Client: The target is a metallophosphoesterase from Pseudovibrio: MTRLPMYFFSSDHHFGHERIIELCNRPFKDRAHQTEQLIKRWNAVVGPDDHVFVLGDFAHRATEGEARAAFDALNGTKSLVVGNHDGDAVKALPWQSHDPKAPELAVTEMLRFSHEAQEYFMCHYAWRTWPNDNKGTIHLFGHSHGTLPDLGRSCDVGVDRWDFTPVSTHQLMARFQSVPPHG

The starting minibinder is: RIKLSDVEEEYSGKDKKRKLVSVNNDRWNMYTFSDDDFTLMVLVKPNSDEVDGVLILDKELDKKI

Computed backbone of the complex, before any changes:
């Protein structure tokens, strides 16, 4: 018996970006070690039938080959919520929508997702208020590299905040269980 | 509740732009109010005055990374 597919969120991997290691005090020796560790930690929790929403800044200063190799090594299907560093080469990777009936959702600037009666609103940037926040919609963002605290039911899902590991819907629901709706 | 008309009054001296955006086939007007220091973005359903979302981007911070 196979388990039901799980849904994860991650952001700001910066595959190919040597300087991000120093800028964000990442515990990696160099660009190659970072790539190895990001893939290892993702694949430790994400299975082949799972889906990951990547909230932008997937790769930066990577060659097309480097970005594609990293993309192909990561388990599961992946969609992109575009960040400020995601150029044409990153956008052209084979992103897939989580919903086969809505293939246009593979690459978006903002995205809503519902799972197990919980709604999520995703953007690369942190919104101060967001659609249906007063009804308990969770806002997920990146860009800030772990420097922004939660505001109500919102948090940074970037690798710098989550030990370089994708975060599941279950972890997020547990995080916000005792937090009142925003707004 | 934040209303678009209140935002327009408060930020009447700023550059204002409007763009239709889609989120999962739901449509909003995204109004942008900007100056040299920051950009304010608000989401408002068509034919509504009610603000459904607020984003503030500090232009100096966005240049650092």
């Amino acid at each position: 018996m196979t388990r039901l597919p799980m849904y994860f969120f991650s952001s700001d991997h910066h595959f190919g970006h040597e300087r991000i290691i120093e800028l964000c005090n990442r515990p990696f020796k160099d660009r190659a070690h970072q790539t190895e560790q990001l893939i290892k930690r993702w694949n430790a929790v994400v299975g082949p039938d799972d889906h990951v929403f990547v909230l932008g800044d997937f790769a930066h200063r990577a060659t097309e080959g480097e970005a594609r190799a990293a993309f192909d090594a990561l388990n599961g299907t992946k969609s992109l919520v575009v960040g400020n560093h995601d150029g044409d080469a990153v956008k052209a990777l084979p992103w897939q929508s989580h919903d086969p009936k809505a293939p246009e959702l593979a690459v978006t600037e903002m995205l809503r997702f519902s799972h197990e009666a919980q709604e999520y609103f995703m953007c690369h940037y942190a919104w101060r208020t967001w659609p249906n926040d007063n009804k308990g919609t969770i806002h997920l963002f990146g860009h800030s590299h772990g420097t922004l605290p939660d505001l109500g039911r919102s948090c940074d899902v970037g690798v710098d905040r989550w030990d370089f590991t994708p975060v599941s819907t279950h972890q997020l629901m547990a995080r916000f269980q005792s937090v009142p709706p925003h707004g | 509740r934040i209303k678009l008309s209140d935002v327009e009054e408060e930020y009447s001296g700023k550059d204002k732009k409007r763009k239709l955006v889609s989120v999962n086939n739901d449509r909003w007007n995204m109004y942008t109010f900007s100056d040299d220091d920051f950009t304010l973005m608000v989401l408002v359903k068509p034919n509504s005055d009610e603000v459904d979302g607020v984003l503030i981007l500090d232009k100096e911070l966005d240049k650092k990374i």

Consultant: All structures and binding outcomes here are computed predictions, not laboratory measurements.

Client: The first trial changes binder Leu43 to Tyr and Leu55 to Phe. Is that beneficial, detrimental or neutral?

Consultant: Strongly detrimental, by prediction, so the start remains the working design. On strand 3, Leu43 rests against target Trp127 and Pro131; tyrosine trades the proline for target Met110. On strand 4, Phe55 keeps leucine's partners, target Tyr125 and Trp127. Two bulkier rings may crowd this aromatic patch, but neither can be blamed alone.

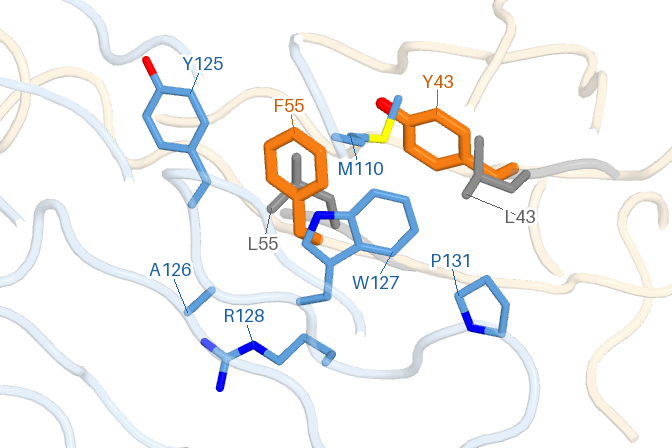
Leu43 to Tyr and Leu55 to Phe (old side chains gray, new orange), with target Met110, Tyr125, Trp127 and Pro131 in blue. The close-ups each come from a single predicted structure, whose polar contacts are dashed; only those that persist from model to model count as bonds in the text.

Client: Can I order Val54 to Ile without worrying about losing binding?

Consultant: Yes, predicted binding holds steady. This strand 4 residue hydrogen-bonds backbone to backbone with target Arg128 and Thr129. Isoleucine preserves that pairing and adds packing against Arg128, to no clear advantage. Valine stays.

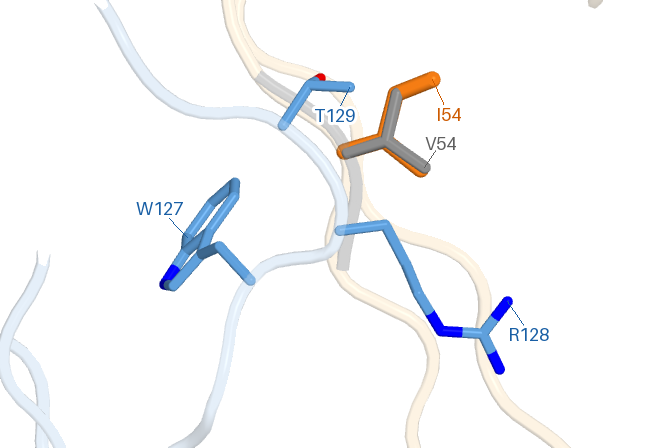
Val54 to Ile, with target Trp127, Arg128 and Thr129.

Client: If built, would a variant with Asn25 to Tyr and Leu43 to Gly beat the working design?

Consultant: Probably not; it is predicted to fall short and is dropped. Loop residue Asn25 has no lasting contact, and tyrosine only grazes target Asp99, Ala102 and Glu104. Glycine gives up leucine's hold on target Trp127 and Pro131, although binder Met30 now reaches target Met110 and Trp127. Losing leucine is a plausible cause, but it isn't isolated.

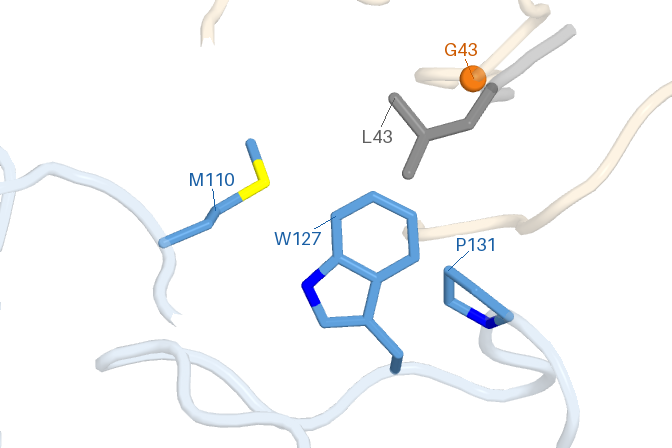
Leu43 to Gly, with target Met110, Trp127 and Pro131.

Client: How would you label Trp28 to Phe?

Consultant: Beneficial in the predictions, and it joins the working design. Either ring on strand 2 lies against target Pro131, while binder Val23 gains contact with target Phe121. The smaller ring may let the neighbouring strand settle closer.

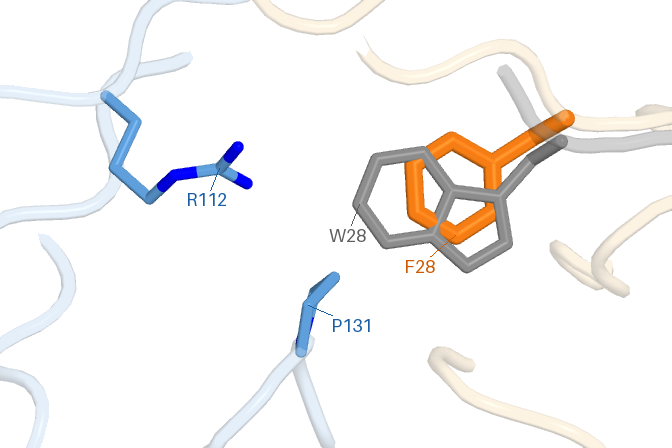
Trp28 to Phe, with target Arg112 and Pro131.

Client: Is Lys19 to Tyr safe to order?

Consultant: Yes, binding is expected to hold. On strand 1, lysine's salt bridge to target Glu109 disappears, and tyrosine finds no stable partner. Binder Met30 gains target Met110 and Trp127, while binder Val23 and Leu43 lose target Leu111 and Met110, respectively. These shifts may cancel out. Lysine stays.

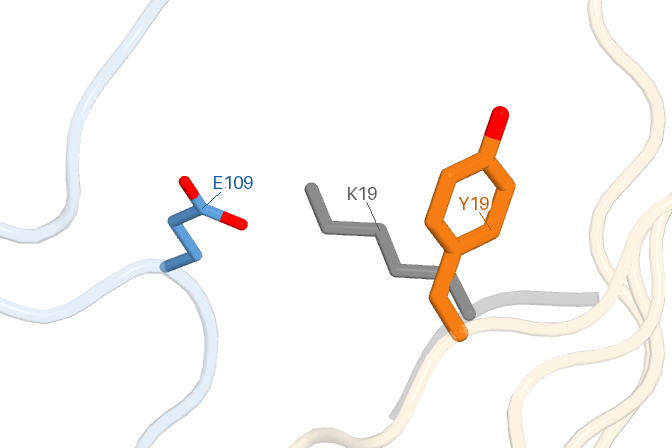
Lys19 to Tyr, with target Glu109.

Client: Would Lys19 to Arg together with Val54 to Tyr outdo the working design?

Consultant: Most likely, the predictions say, and both replacements are carried forward. Arginine keeps the salt bridge to target Glu109. Tyrosine retains the backbone bonds to target Arg128 and Thr129 and also packs against both, perhaps shielding the pairing from water. Binder Met30, Val23 and Leu43 shift as in the previous trial, and binder Ile56 leaves target Arg128. Neither replacement can be credited separately.

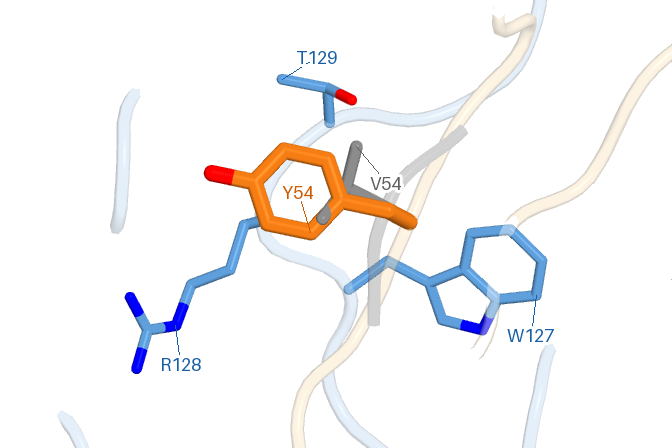
Val54 to Tyr, with target Trp127, Arg128 and Thr129.

Client: Which label fits Leu43 to Tyr alone?

Consultant: Detrimental, as modelled, so leucine stays. Tyrosine again keeps target Trp127 and swaps Pro131 for Met110, while binder Met30 loses target Met110 and Trp127. The ring may displace that methionine. Alongside the glycine trial, this suggests a space suited to a medium-sized hydrophobic side chain.

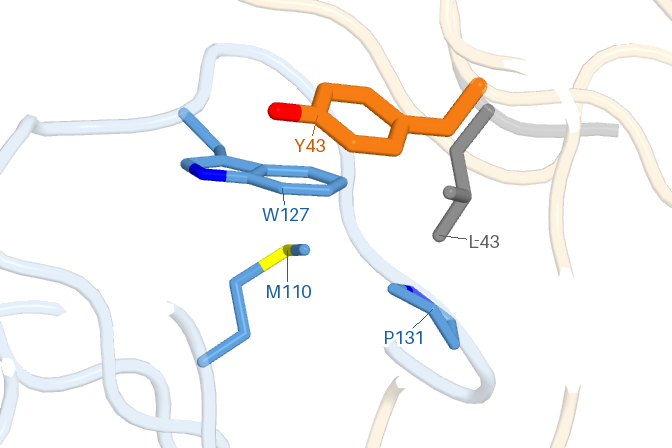
Leu43 to Tyr, with target Met110, Trp127 and Pro131.

Client: Could I order Ile65 to Asn without sacrificing binding?

Consultant: Yes, computed binding is about level. The binder's last residue keeps its backbone hydrogen bond to target His85. Isoleucine leans on target His145, whereas asparagine's polar amide contacts and hydrogen-bonds to target His143. Binder Leu43 also loses target Pro131. The exchange looks even, and isoleucine stays.

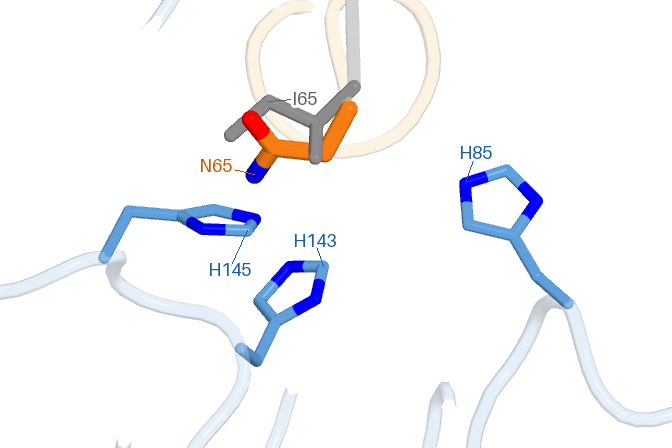
Ile65 to Asn, with target His85, His143 and His145.

Client: Would an Asp52 to Glu variant bind better than the working design?

Consultant: Probably not; they are predicted to be even. Either acid on strand 4 only brushes target Trp130 and Pro131, so extra length seems to offer little. Binder Leu43 loses target Pro131 here too, and the replacement isn't kept.

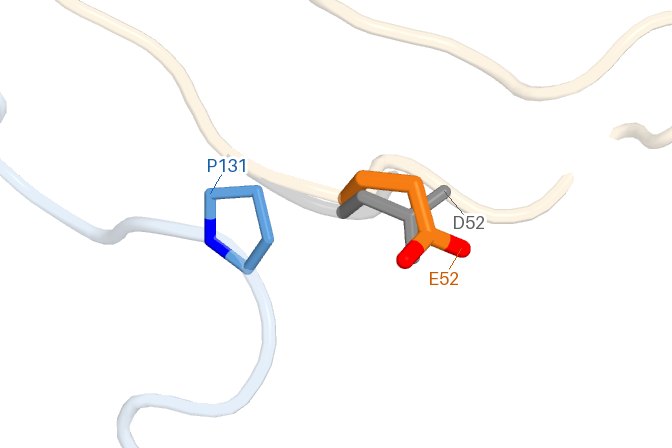
Asp52 to Glu, with target Pro131.

Client: Is Asp26 to Glu beneficial, detrimental or neutral?

Consultant: Neutral, by prediction. Both acids form a salt bridge from strand 2 to target Arg112, whose flexible side chain probably accommodates either length. Binder Leu43 again slips off target Pro131. Aspartate stays.

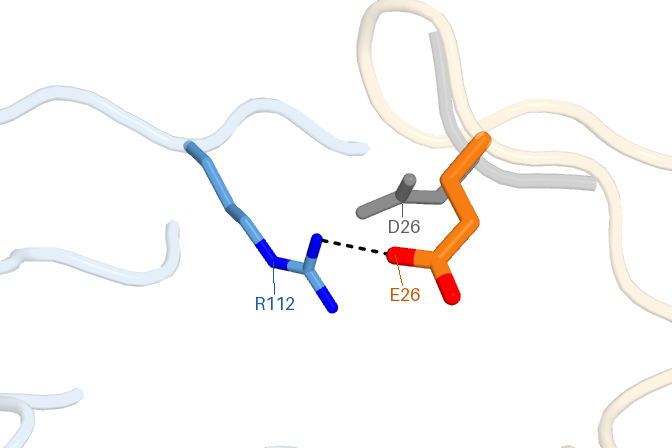
Asp26 to Glu, with target Arg112.

Client: Can I safely combine Asp26 to Glu with Ile65 to Asn?

Consultant: Yes, expected binding is much the same. The bridge to target Arg112 and the bond to target His85 persist. Asparagine now keeps isoleucine's contact with target His145 while adding packing and hydrogen bonds to target His143, including its backbone. Those bonds may merely replace bonds to water. Neither replacement is adopted.

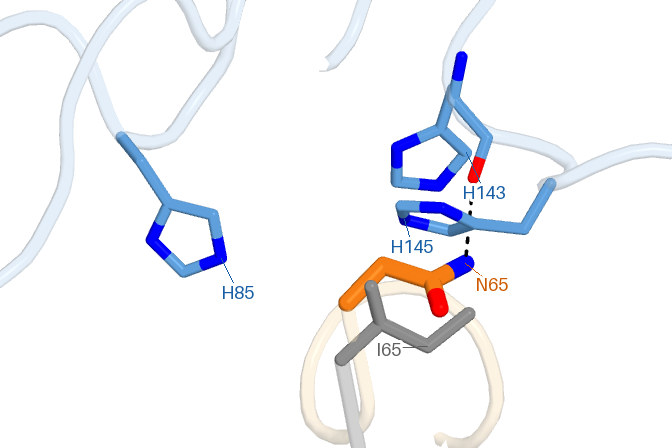
Ile65 to Asn, with target His85, His143 and His145.

Client: Suppose Val21 to Trp were built. Would it come out ahead?

Consultant: Probably not; it is predicted to fall far short. Valine on strand 1 sits against target Met110, and tryptophan touches both that residue and target Glu109. Its large ring may crowd a snug site beside the salt bridge from binder Arg19, though the contacts alone don't explain the drop. Valine stays.

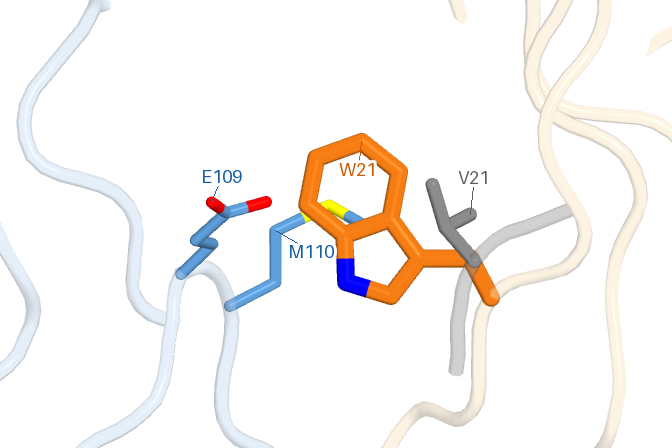
Val21 to Trp, with target Glu109 and Met110.

Client: What label does Leu57 to Ile get?

Consultant: Neutral, as computed. Both isomers offer target Tyr125 a similar hydrophobic surface from strand 4. Binder Leu43 loses target Pro131 without evident cost, and the working design keeps Leu57.

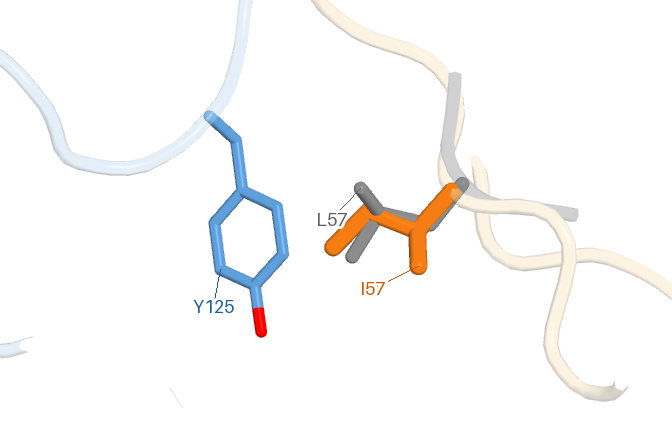
Leu57 to Ile, with target Tyr125.

Client: Can I order Val23 to Ile plus Leu57 to Ile and keep binding?

Consultant: Yes, modelled binding holds. Val23 on strand 1 nestles against target Met110, Arg112 and Phe121; isoleucine adds target Leu111, while position 57 still meets target Tyr125. The extra carbon seems to fit without helping, so neither replacement is kept.

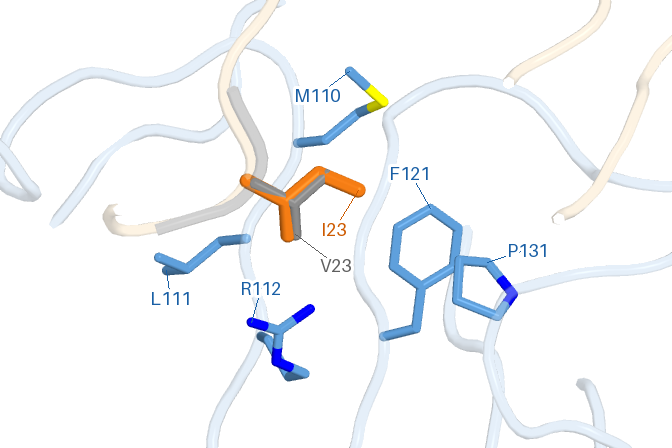
Val23 to Ile, with target Met110, Leu111, Arg112 and Phe121.

Client: Would Lys14 to Phe with Val23 to Ile beat the working design?

Consultant: Probably not; the prediction is a tie, so both are set aside. Loop position 14 makes no sustained target contact with either side chain. Ile23 keeps target Met110 and Arg112 but loses Phe121, which suggests that this contact is dispensable here.

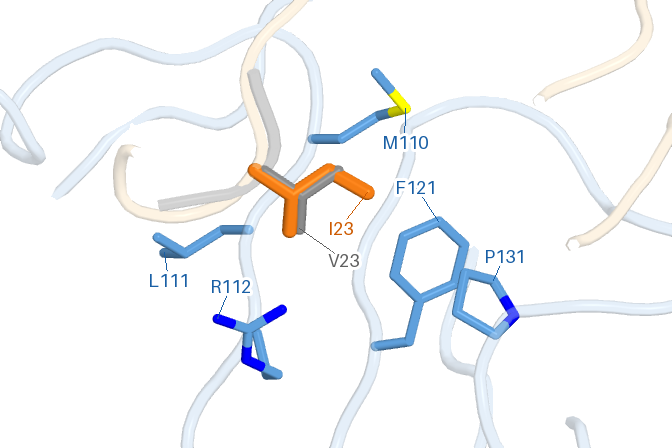
Val23 to Ile, with target Met110, Leu111, Arg112 and Phe121.

Client: Which design is best overall?

Consultant: The one carrying Lys19 to Arg, Trp28 to Phe and Val54 to Tyr. It is predicted to bind better than the start, with a confidently modelled interface: RIKLSDVEEEYSGKDKKRRLVSVNNDRFNMYTFSDDDFTLMVLVKPNSDEVDGYLILDKELDKKI

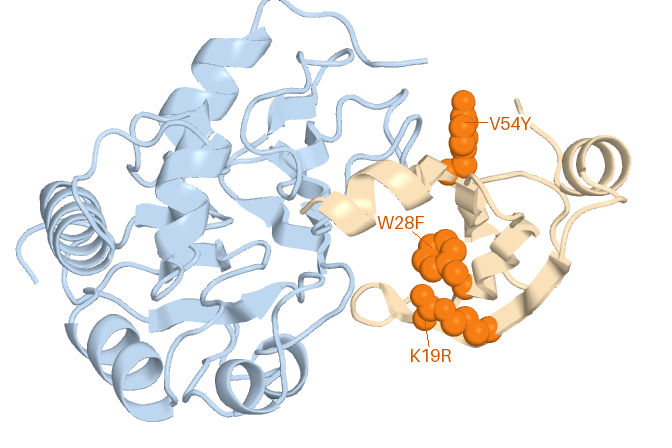
The final complex, with the target pale blue, the binder pale orange and side chains that differ from the start as orange spheres.

Client: What does this target want from a binder?

Consultant: The predictions favor a strand that pairs with the backbone of target Arg128 and Thr129 through binder position 54, where tyrosine also adds packing. Beside it, they favor modestly sized hydrophobic side chains: binder Val21, Val23 and Met30 around target Met110, and binder Leu43, Leu55 and Leu57 across target Tyr125, Trp127 and Pro131. At binder position 28, they prefer phenylalanine to tryptophan.

Polar contacts complete the modelled interface. Binder Asn24 and an acid at 26 engage target Arg112, and binder Arg19 pairs with target Glu109, though that bridge appears dispensable. Binder Asp62 and the backbone of residue 65 hydrogen-bond to target His143 and His85, respectively.

Conservative replacements at binder positions 23, 26, 52 and 57 bring no predicted gain. The predictions argue against tryptophan at 21 and tyrosine at 43, and, less certainly because they appear only in paired replacements, against glycine at 43, phenylalanine at 55 and tyrosine at 25.